# Mutating a helical minibinder against an archaeal histidinol phosphate phosphatase domain

## The starting design and how it sat

The starting design was a 63-residue minibinder directed at an archaeal histidinol phosphate phosphatase domain-containing protein. All structures and binding outcomes described here were computed, and none was measured.

Target sequence: MSEDKPRYDFHMHTFYSDGELIPIELIRRAFVHGNRAIAITDHVSFSNVDEIIPAIARDCEQVDGWDITSIPGAEITHVPPSKMDSAVSKARKAGAKIIVVHGESPVEPVTPGTNRKAVENPEVDILAHPGFITADEAEIAKDNGVFIEITCRQGHSLTNGHVRAIASSVGAKMLVNTDAHDCEDISTYSSARKVALGSGMSESEADDVLVKNARELLKRAGY

Starting binder sequence: PTEEEIELFELTVDDYIDVLEYLINKLDRLLRGGTERQVEYTADQIARLSRRFANYIADFEAQ

Predicted starting complex, target first:
Amino acid sequence: MSEDKPRYDFHMHTFYSDGELIPIELIRRAFVHGNRAIAITDHVSFSNVDEIIPAIARDCEQVDGWDITSIPGAEITHVPPSKMDSAVSKARKAGAKIIVVHGESPVEPVTPGTNRKAVENPEVDILAHPGFITADEAEIAKDNGVFIEITCRQGHSLTNGHVRAIASSVGAKMLVNTDAHDCEDISTYSSARKVALGSGMSESEADDVLVKNARELLKRAGY
Amino acid sequence: PTEEEIELFELTVDDYIDVLEYLINKLDRLLRGGTERQVEYTADQIARLSRRFANYIADFEAQ
Repeated sequence: MSEDKPRYDFHMHTFYSDGELIPIELIRRAFVHGNRAIAITDHVSFSNVDEIIPAIARDCEQVDGWDITSIPGAEITHVPPSKMDSAVSKARKAGAKIIVVHGESPVEPVTPGTNRKAVENPEVDILAHPGFITADEAEIAKDNGVFIEITCRQGHSLTNGHVRAIASSVGAKMLVNTDAHDCEDISTYSSARKVALGSGMSESEADDVLVKNARELLKRAGY
Repeated sequence: PTEEEIELFELTVDDYIDVLEYLINKLDRLLRGGTERQVEYTADQIARLSRRFANYIADFEAQ
């Protein structure tokens, strides 16, 4: 039943950037929604990477007695493409176990070339809400093991249909993440599955994306 | 693990203070090099979290 299926969500924000929850509060709310693992991926650039990632990591370690894994991460945001590899390296060295890059979404534009530089770096785990990602970029993502995000985030989700179609056409792997900023943004397995179906996935594809792909990333991250 | 078990979990003073200290330090840096909108947003974060903290303390003292 859907109650028994684990929810995994690797794109979430706290007060450390532009979210509305304290990290442990976010972990508690995710657990209540049936999440089995989450990544806390606040906005990171060169100015804060060494500061917030260690703080998030300490908060992730404070979870005790609950059947949920909380993973320190980062969303690389508004970094010039020429500096992408350096930002990713710094985030990993600071303790990020899951690295998300804010993609070229039409509702919150970042510098053109960001999608490509992200997928060209195999140390990037997830390219978030990548707008009008091209087939070439999705193929690079596949080859480098970068997951492509289907997002629950209102606004960014406007291109989910394009993102799913492109990723599927080249065999790139997808994940469904909330980009949660407040408690009402946190998904269950069932609500995240509706987002996957709404992007054009079949039922079996949605279930694979929500469980199989998420578990693949967890294993790669050491969990 | 049930929702009731989650509802018994309470934030601590340190949970609030650690984040507030970070936000205050961030505001200080933004006043030197950030945009007006970044400063305003971070100041509002501090105000909102401080209000929550004050309410948390008042609930303890009312008991």

The binder laid two helices against the target. Along helix 1, Ile6 touched target Val32, Phe9 rested on target Ile24, Arg28 and Trp66, Leu11 met target Glu25, and Asp15 lay against target Ile24. Binder Tyr16 and Val19 covered target Ile22, while Tyr22 and Arg29 reached target Glu51.

Helix 2 followed the target loop running from Phe15 to Ile22. Binder Gln45 hydrogen-bonded to the loop backbone, Leu49 sat on its nonpolar side chains, and Arg48 and Arg52 formed salt bridges with target Glu20 and Glu25, respectively.

## The target loop and its flanks

The first mutant was Tyr22Phe/Asp44Gly. Binder Tyr22 had rested against target Tyr16, Glu51 and Ile52, whereas Asp44 on helix 2 had no lasting contact. Introduced into the binder, the pair gave an improved predicted affinity, and this mutant became the current lead.

Phe22 kept the same neighbours, binder Leu23 gained contact with target Phe15, and Gln45 traded its backbone hydrogen bond at target Phe15 for one at Gly19. A ring without a hydroxyl may suit the partly nonpolar patch around target Ile52, but the two mutations were not tested separately.

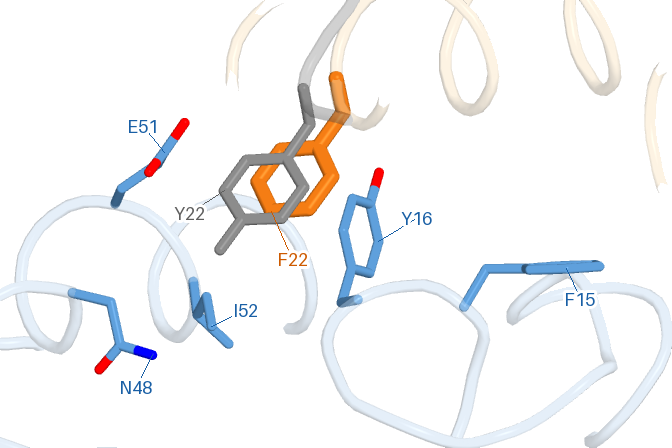
Tyr22Phe beside target Tyr16, Glu51 and Ile52, with the old side chain in gray, the new one in orange and target residues in blue. Each close-up shows one of several predicted models, with close polar atoms joined by dashes; the text follows the consensus of the predictions, so the two can differ.

Arg48Glu/Leu49Arg changed neighbouring positions on helix 2, where Arg48 had paired with target Glu20 and Leu49 had covered target Phe15 and Ile22. Following these mutations, modelled binding to the target was sharply reduced. The mutant could not be placed reliably, so its contacts were unknown. Plausibly, the new carboxylate repelled target Glu20 while the arginine put charge on a nonpolar surface.

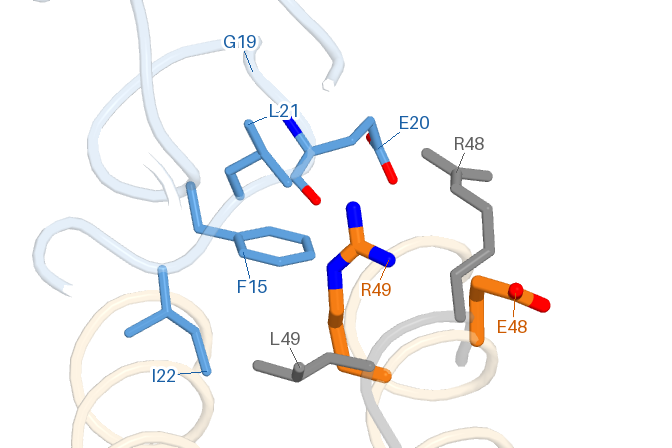
Arg48Glu/Leu49Arg laid onto the earlier design's pose, near target Phe15, Glu20 and Ile22.

In Phe9Leu/Gln45Lys, the old phenylalanine had touched target Ile24, Arg28 and Trp66. The glutamine had lain on target Phe15 and bonded to the backbone of Ser17 and Gly19. For this binder, the pair was predicted to hinder binding severely.

Leu9 kept target Arg28 and Trp66 but exchanged Ile24 for Glu25, and Lys45 still bonded to the loop backbone. Losing the aromatic surface or placing a charge against the loop could have been costly, though the contacts did not explain so large a drop.

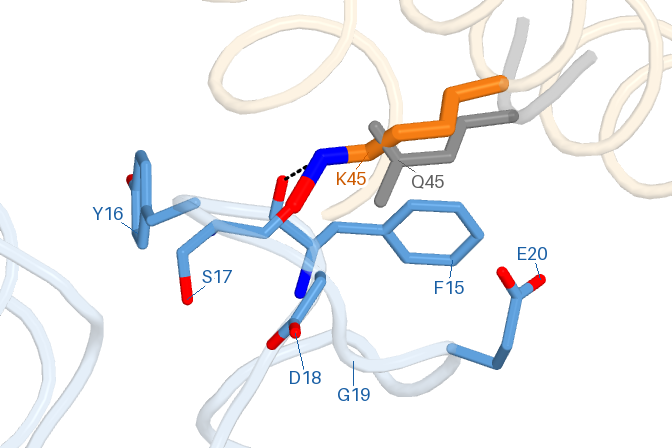
Gln45Lys beside the target loop from Phe15 to Glu20.

## Around target Ile24 and along helix 2

Asp15Asn/Val39Thr altered an aspartate on helix 1 that only grazed target Ile22 and Ile24 in the current lead, and a valine on helix 2 with no stable contact. These mutations were expected to raise affinity for the target greatly. The mutant became the current lead, carrying Tyr22Phe/Asp44Gly with it.

Asn15 settled onto both isoleucines and hydrogen-bonded to the target Ile24 backbone and to Asp59. The pose shifted: binder Leu8 and Leu11 reached target Trp66, and Leu11 also met Gln62, while the binder's N-terminal end let go of target Phe31 and Val32. A polar group anchored to the target backbone seemed the likeliest source of the gain, although Val39Thr may have contributed.

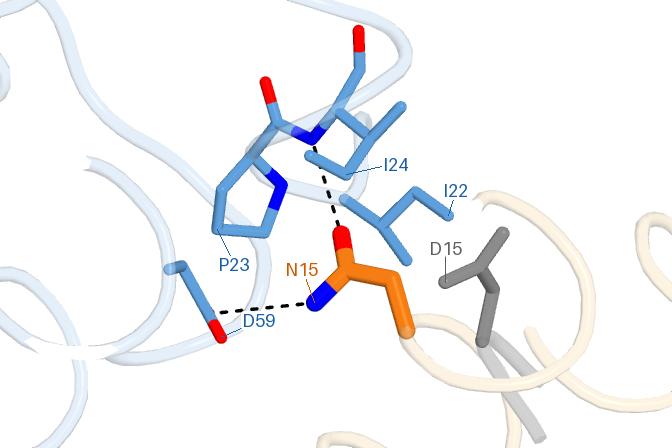
Asp15Asn among target Ile22, Pro23, Ile24 and Asp59.

Tyr41Phe/Gln45Glu fell on helix 2. Tyr41 had brushed target Ser17 and Asp18, and Gln45 in this lead bonded to the backbone of target Phe15 and Ser17. The binder with these mutations underperformed the current lead by a wide margin in the prediction.

Phe41 held no persistent contact, and Glu45 stayed on target Phe15 without the hydrogen bonds. A carboxylate cannot donate to backbone carbonyls as an amide can, which offered a likely reason, though the lost tyrosine hydroxyl might also have mattered.

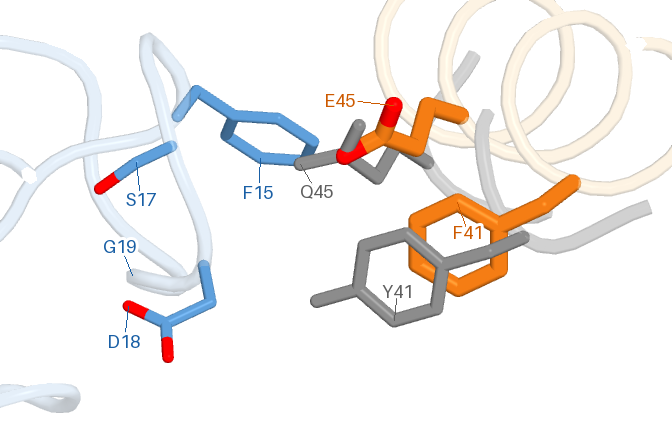
Tyr41Phe/Gln45Glu near target Phe15, Ser17, Asp18 and Gly19.

Next came Leu11Val/Arg52Leu. Leu11 had touched target Ile24, Gln62 and Trp66. Arg52 had lain on target Phe15, bonded to the Glu20 backbone and formed a salt bridge with Asp182. For the modelled complex, this was a roughly affinity-neutral change.

Val11 kept only target Ile24 and Leu52 only target Phe15, while binder Leu49 gained target Ile22. Either the lost interactions were worth little, as is common for exposed salt bridges, or the new packing offset them.

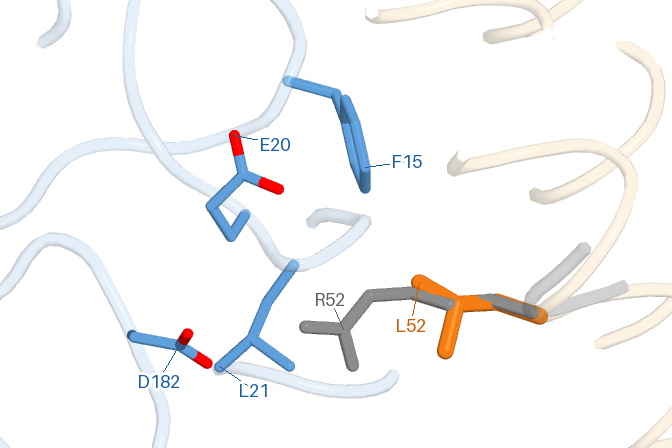
Arg52Leu with target Phe15, Glu20, Leu21 and Asp182.

## Helix 1 against target Asp59 and Trp66

Asn15Val/Leu23Pro replaced the asparagine bonded to target Ile24 and Asp59, along with a leucine resting on target Phe15. Introduced into the binder, the pair gave a badly compromised predicted affinity. No dependable bound arrangement emerged. Valine has no side-chain hydrogen-bonding group and proline tends to disrupt a helix, so either could have been responsible.

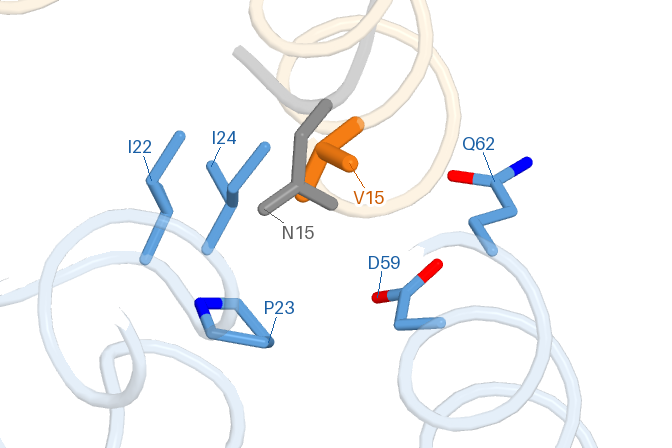
Asn15Val with target Ile22, Pro23, Ile24, Asp59 and Gln62.

Glu10Lys/Asn15Glu changed the same asparagine, together with a helix 1 glutamate that had no regular partner on the target. Following these mutations, computed binding was essentially unaltered.

Lys10 made no lasting contact. Glu15 kept the packing on target Ile22 and Ile24 and the bond to the Ile24 backbone, despite bringing its negative charge near Asp59. This suggested that reaching the backbone, which Asp15 had not done, mattered more at this position than being uncharged.

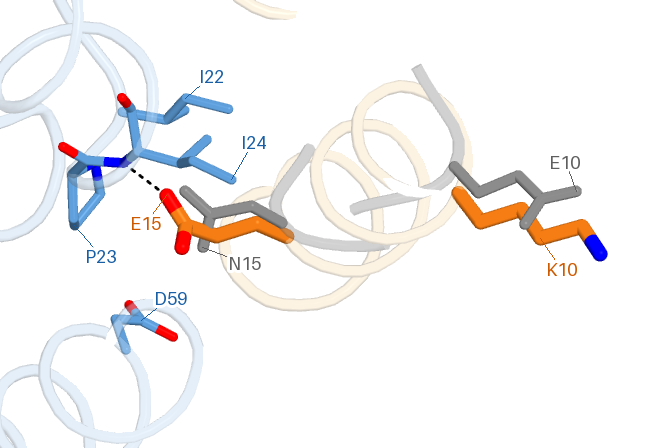
Glu10Lys/Asn15Glu, shown with target Ile22, Pro23, Ile24 and Asp59.

In Leu8Tyr/Asp18Ser, the binder leucine had leaned on target Arg28 and Trp66, and the binder aspartate had sat close to the like-charged target Asp59. The pair was expected to leave affinity about intact. Tyr8 kept the same partners, and Ser18 lightly touched target Tyr16 and Asp59. Neither the larger ring nor relief of the apparent repulsion seemed to bring a net benefit.

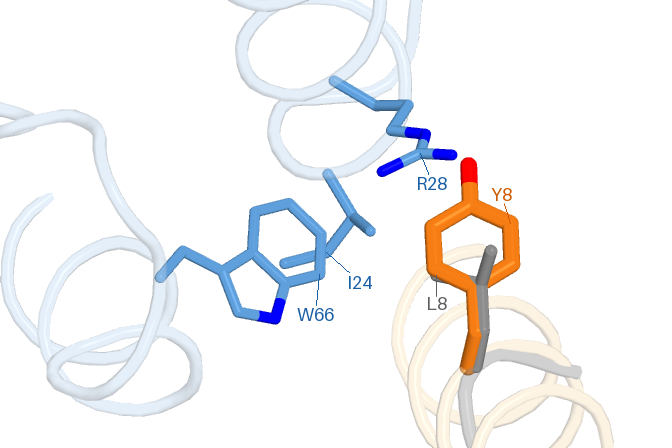
Leu8Tyr beside target Ile24, Arg28 and Trp66.

Leu8Ile/Leu11Met changed both leucines lying on target Trp66, of which Leu8 had also touched target Arg28, and Leu11 target Ile24 and Gln62. The binder with these mutations approximately matched the current lead in predicted binding. Ile8 lost steady contact, while Met11 retained target Ile24 and Trp66. Packing from position 8 therefore appeared dispensable.

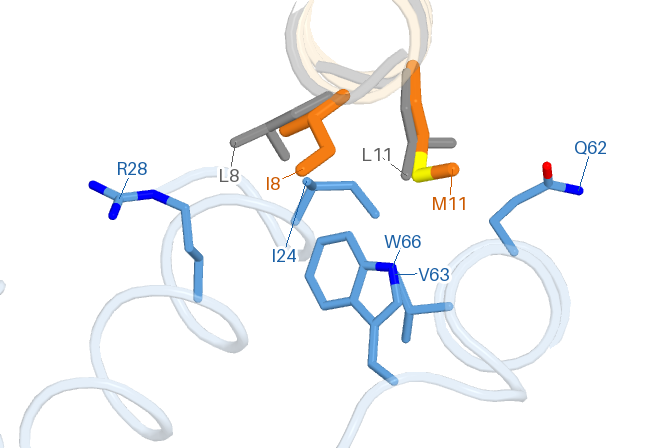
Leu8Ile/Leu11Met near target Ile24, Arg28, Gln62 and Trp66.

Leu11Tyr/Leu23Trp put aromatic rings in place of the leucine on target Ile24, Gln62 and Trp66 and the leucine on target Phe15. For the modelled complex, this was an affinity-reducing change.

Tyr11 held only target Trp66. Trp23 lay against target Tyr16 and bonded to the Phe15 backbone, while binder Gln45 lost its own bond there. The bulkier rings may have disturbed the fit by more than a new salt bridge from binder Lys26 to target Glu51 could repay.

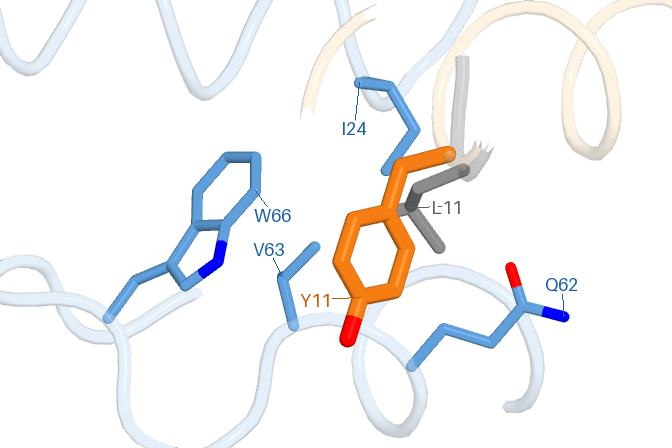
Leu11Tyr beside target Ile24, Gln62, Val63 and Trp66.

## Around target Phe15, Glu20 and Ile22

Tyr41His/Arg48Thr changed the tyrosine that skimmed target Ser17 and Asp18 and the arginine paired with target Glu20. Introduced into the binder, these mutations gave a compromised computed affinity. His41 just reached target Ser17, and Thr48 made only a glancing contact with target Phe15. Loss of the Glu20 salt bridge was the simplest reading, since threonine is short and uncharged.

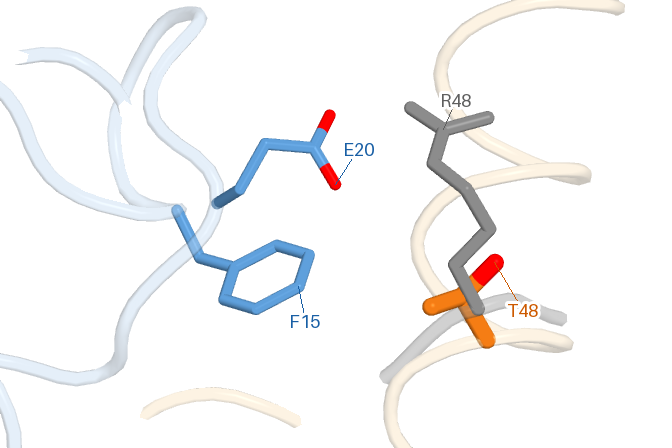
Arg48Thr with target Phe15 and Glu20.

Val19Ile/Arg48Trp replaced that arginine again, along with the helix 1 valine seated on target Tyr16 and Ile22. Following these mutations, predicted binding was greatly reduced.

Ile19 additionally reached target Phe15 and Pro23, and Trp48 lay on Phe15 with no link to Glu20. The missing salt bridge probably contributed, and the larger side chains may have crowded the loop.

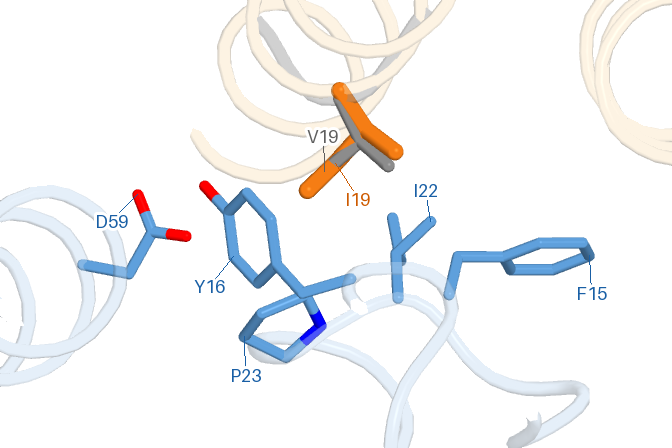
Val19Ile among target Phe15, Tyr16, Ile22 and Pro23.

Thr12Met/Val19Tyr enlarged the same valine and a helix 1 threonine that had faintly touched target Ile22 and Ile24. The pair was expected to lower affinity for the target substantially.

Met12 met target Ile24 and Glu25, and Tyr19 spread to target Phe15 and Pro23 and hydrogen-bonded to Asp59. However, binder Asn15 lost target Ile22 and its bond to the Ile24 backbone, gaining a bond to Gln62. The added bulk seemed to have displaced a valuable interaction.

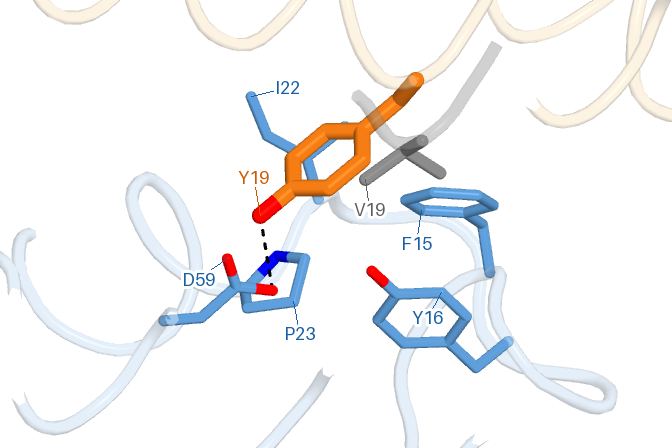
Val19Tyr among target Phe15, Tyr16, Ile22, Pro23 and Asp59.

Leu11Met/Gln45Glu revisited the leucine on target Ile24, Gln62 and Trp66 and the glutamine bonded to the target loop backbone. In the prediction, this binder fell far short of the current lead.

Met11 kept target Ile24 and Trp66, but Glu45 scarcely reached target Phe15 and Ser17. Leu11Met had been tolerated in another pairing, and both mutants containing Gln45Glu fared very poorly, which pointed to the lost backbone bonds.

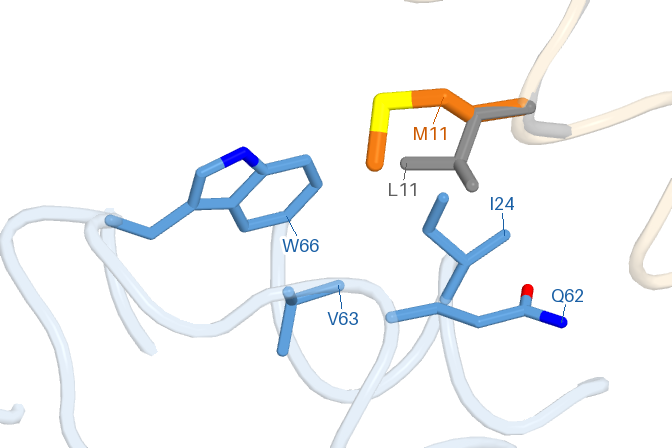
Leu11Met beside target Ile24, Gln62, Val63 and Trp66.

## Helix 1 against target Glu25 and Glu51

In Tyr16Arg/Arg29Lys, binder Tyr16 had covered target Ile22 and hydrogen-bonded to Glu25, and binder Arg29 had paired with target Glu51. For the modelled complex, this was a strongly affinity-reducing change. Arg16 still touched target Ile22 and formed a salt bridge with Glu25, and Lys29 kept the bridge to target Glu51. The contacts did not account for the drop, although a flat ring may cover the isoleucine better than a flexible chain does.

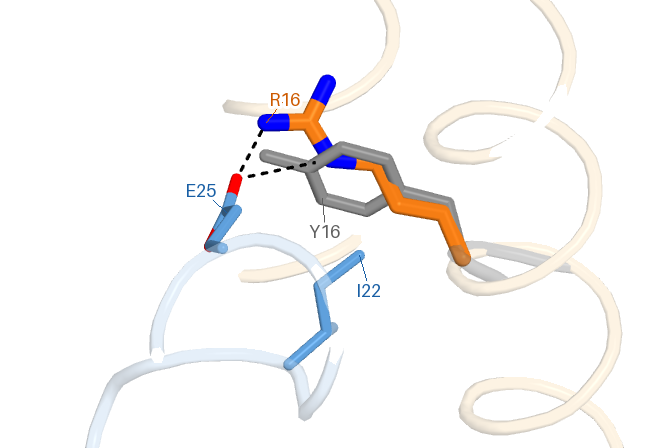
Binder Tyr16Arg beside target Ile22 and Glu25.

Tyr16Leu/Phe22His changed the same binder tyrosine and the phenylalanine lying on target Tyr16, Glu51 and Ile52. Introduced into the binder, the pair gave a weaker predicted affinity.

Leu16 hardly touched target Ile22 and could not bond to Glu25. His22 gained a hydrogen bond to target Glu51 but lost Ile52. Poorer coverage of the target isoleucines was a plausible cause, and either mutation could have contributed.

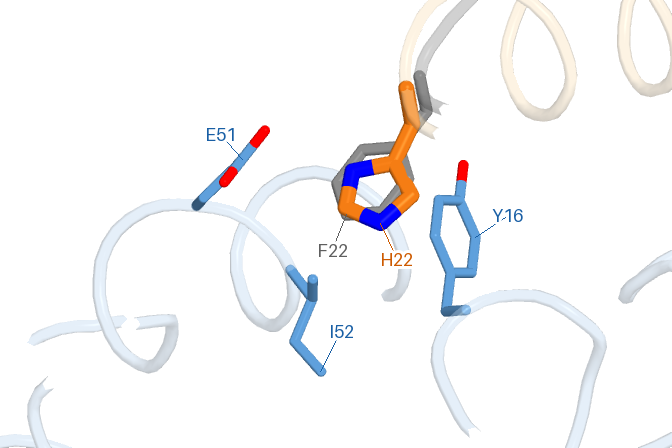
Phe22His beside target Tyr16, Glu51 and Ile52.

## The whole interface

The best design overall was Asp15Asn/Tyr22Phe/Val39Thr/Asp44Gly. It was predicted to bind far better than the starting design, and its interface was modelled with confidence.

Final binder sequence: PTEEEIELFELTVDNYIDVLEFLINKLDRLLRGGTERQTEYTAGQIARLSRRFANYIADFEAQ

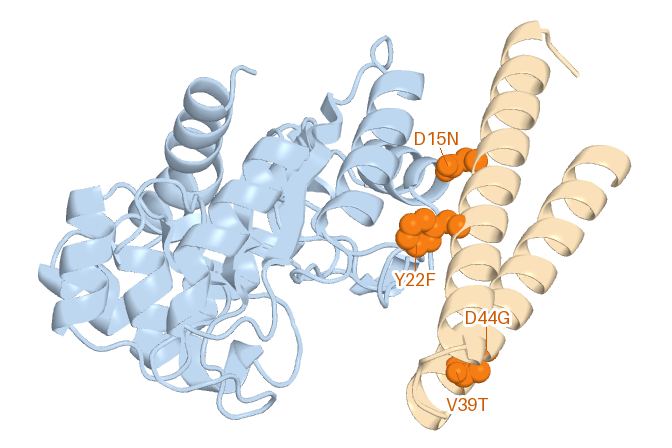
The whole final complex, with the target in pale blue, the binder in pale orange and the side chains that differ from the start as orange spheres.

Every mutant carried two mutations, so preferences at single positions remained inferences. Most clearly, the predictions favored side chains that hydrogen-bond to the target backbone. At binder position 15 this meant Asn reaching target Ile24, with Glu tolerated. At position 45 it meant the neutral amide of Gln against target Phe15 and Ser17.

Around these anchors, they favored a compact Val19 on target Tyr16 and Ile22, an aromatic binder Tyr16 over target Ile22, a nonpolar Phe22 by target Ile52, leucines at 23 and 49 on target Phe15, and Arg48 opposite target Glu20. Binder positions 8, 10, 18 and 52 accepted the substitutions tried, and position 11 accepted Val or Met.

The predictions disfavored mutants with a charge at 45 or 49, extra bulk at 19, proline or tryptophan at 23, or the loss of binder Tyr16 or Arg48. They favored preserving the backbone bonds and the close nonpolar fit over adding contacts with larger side chains.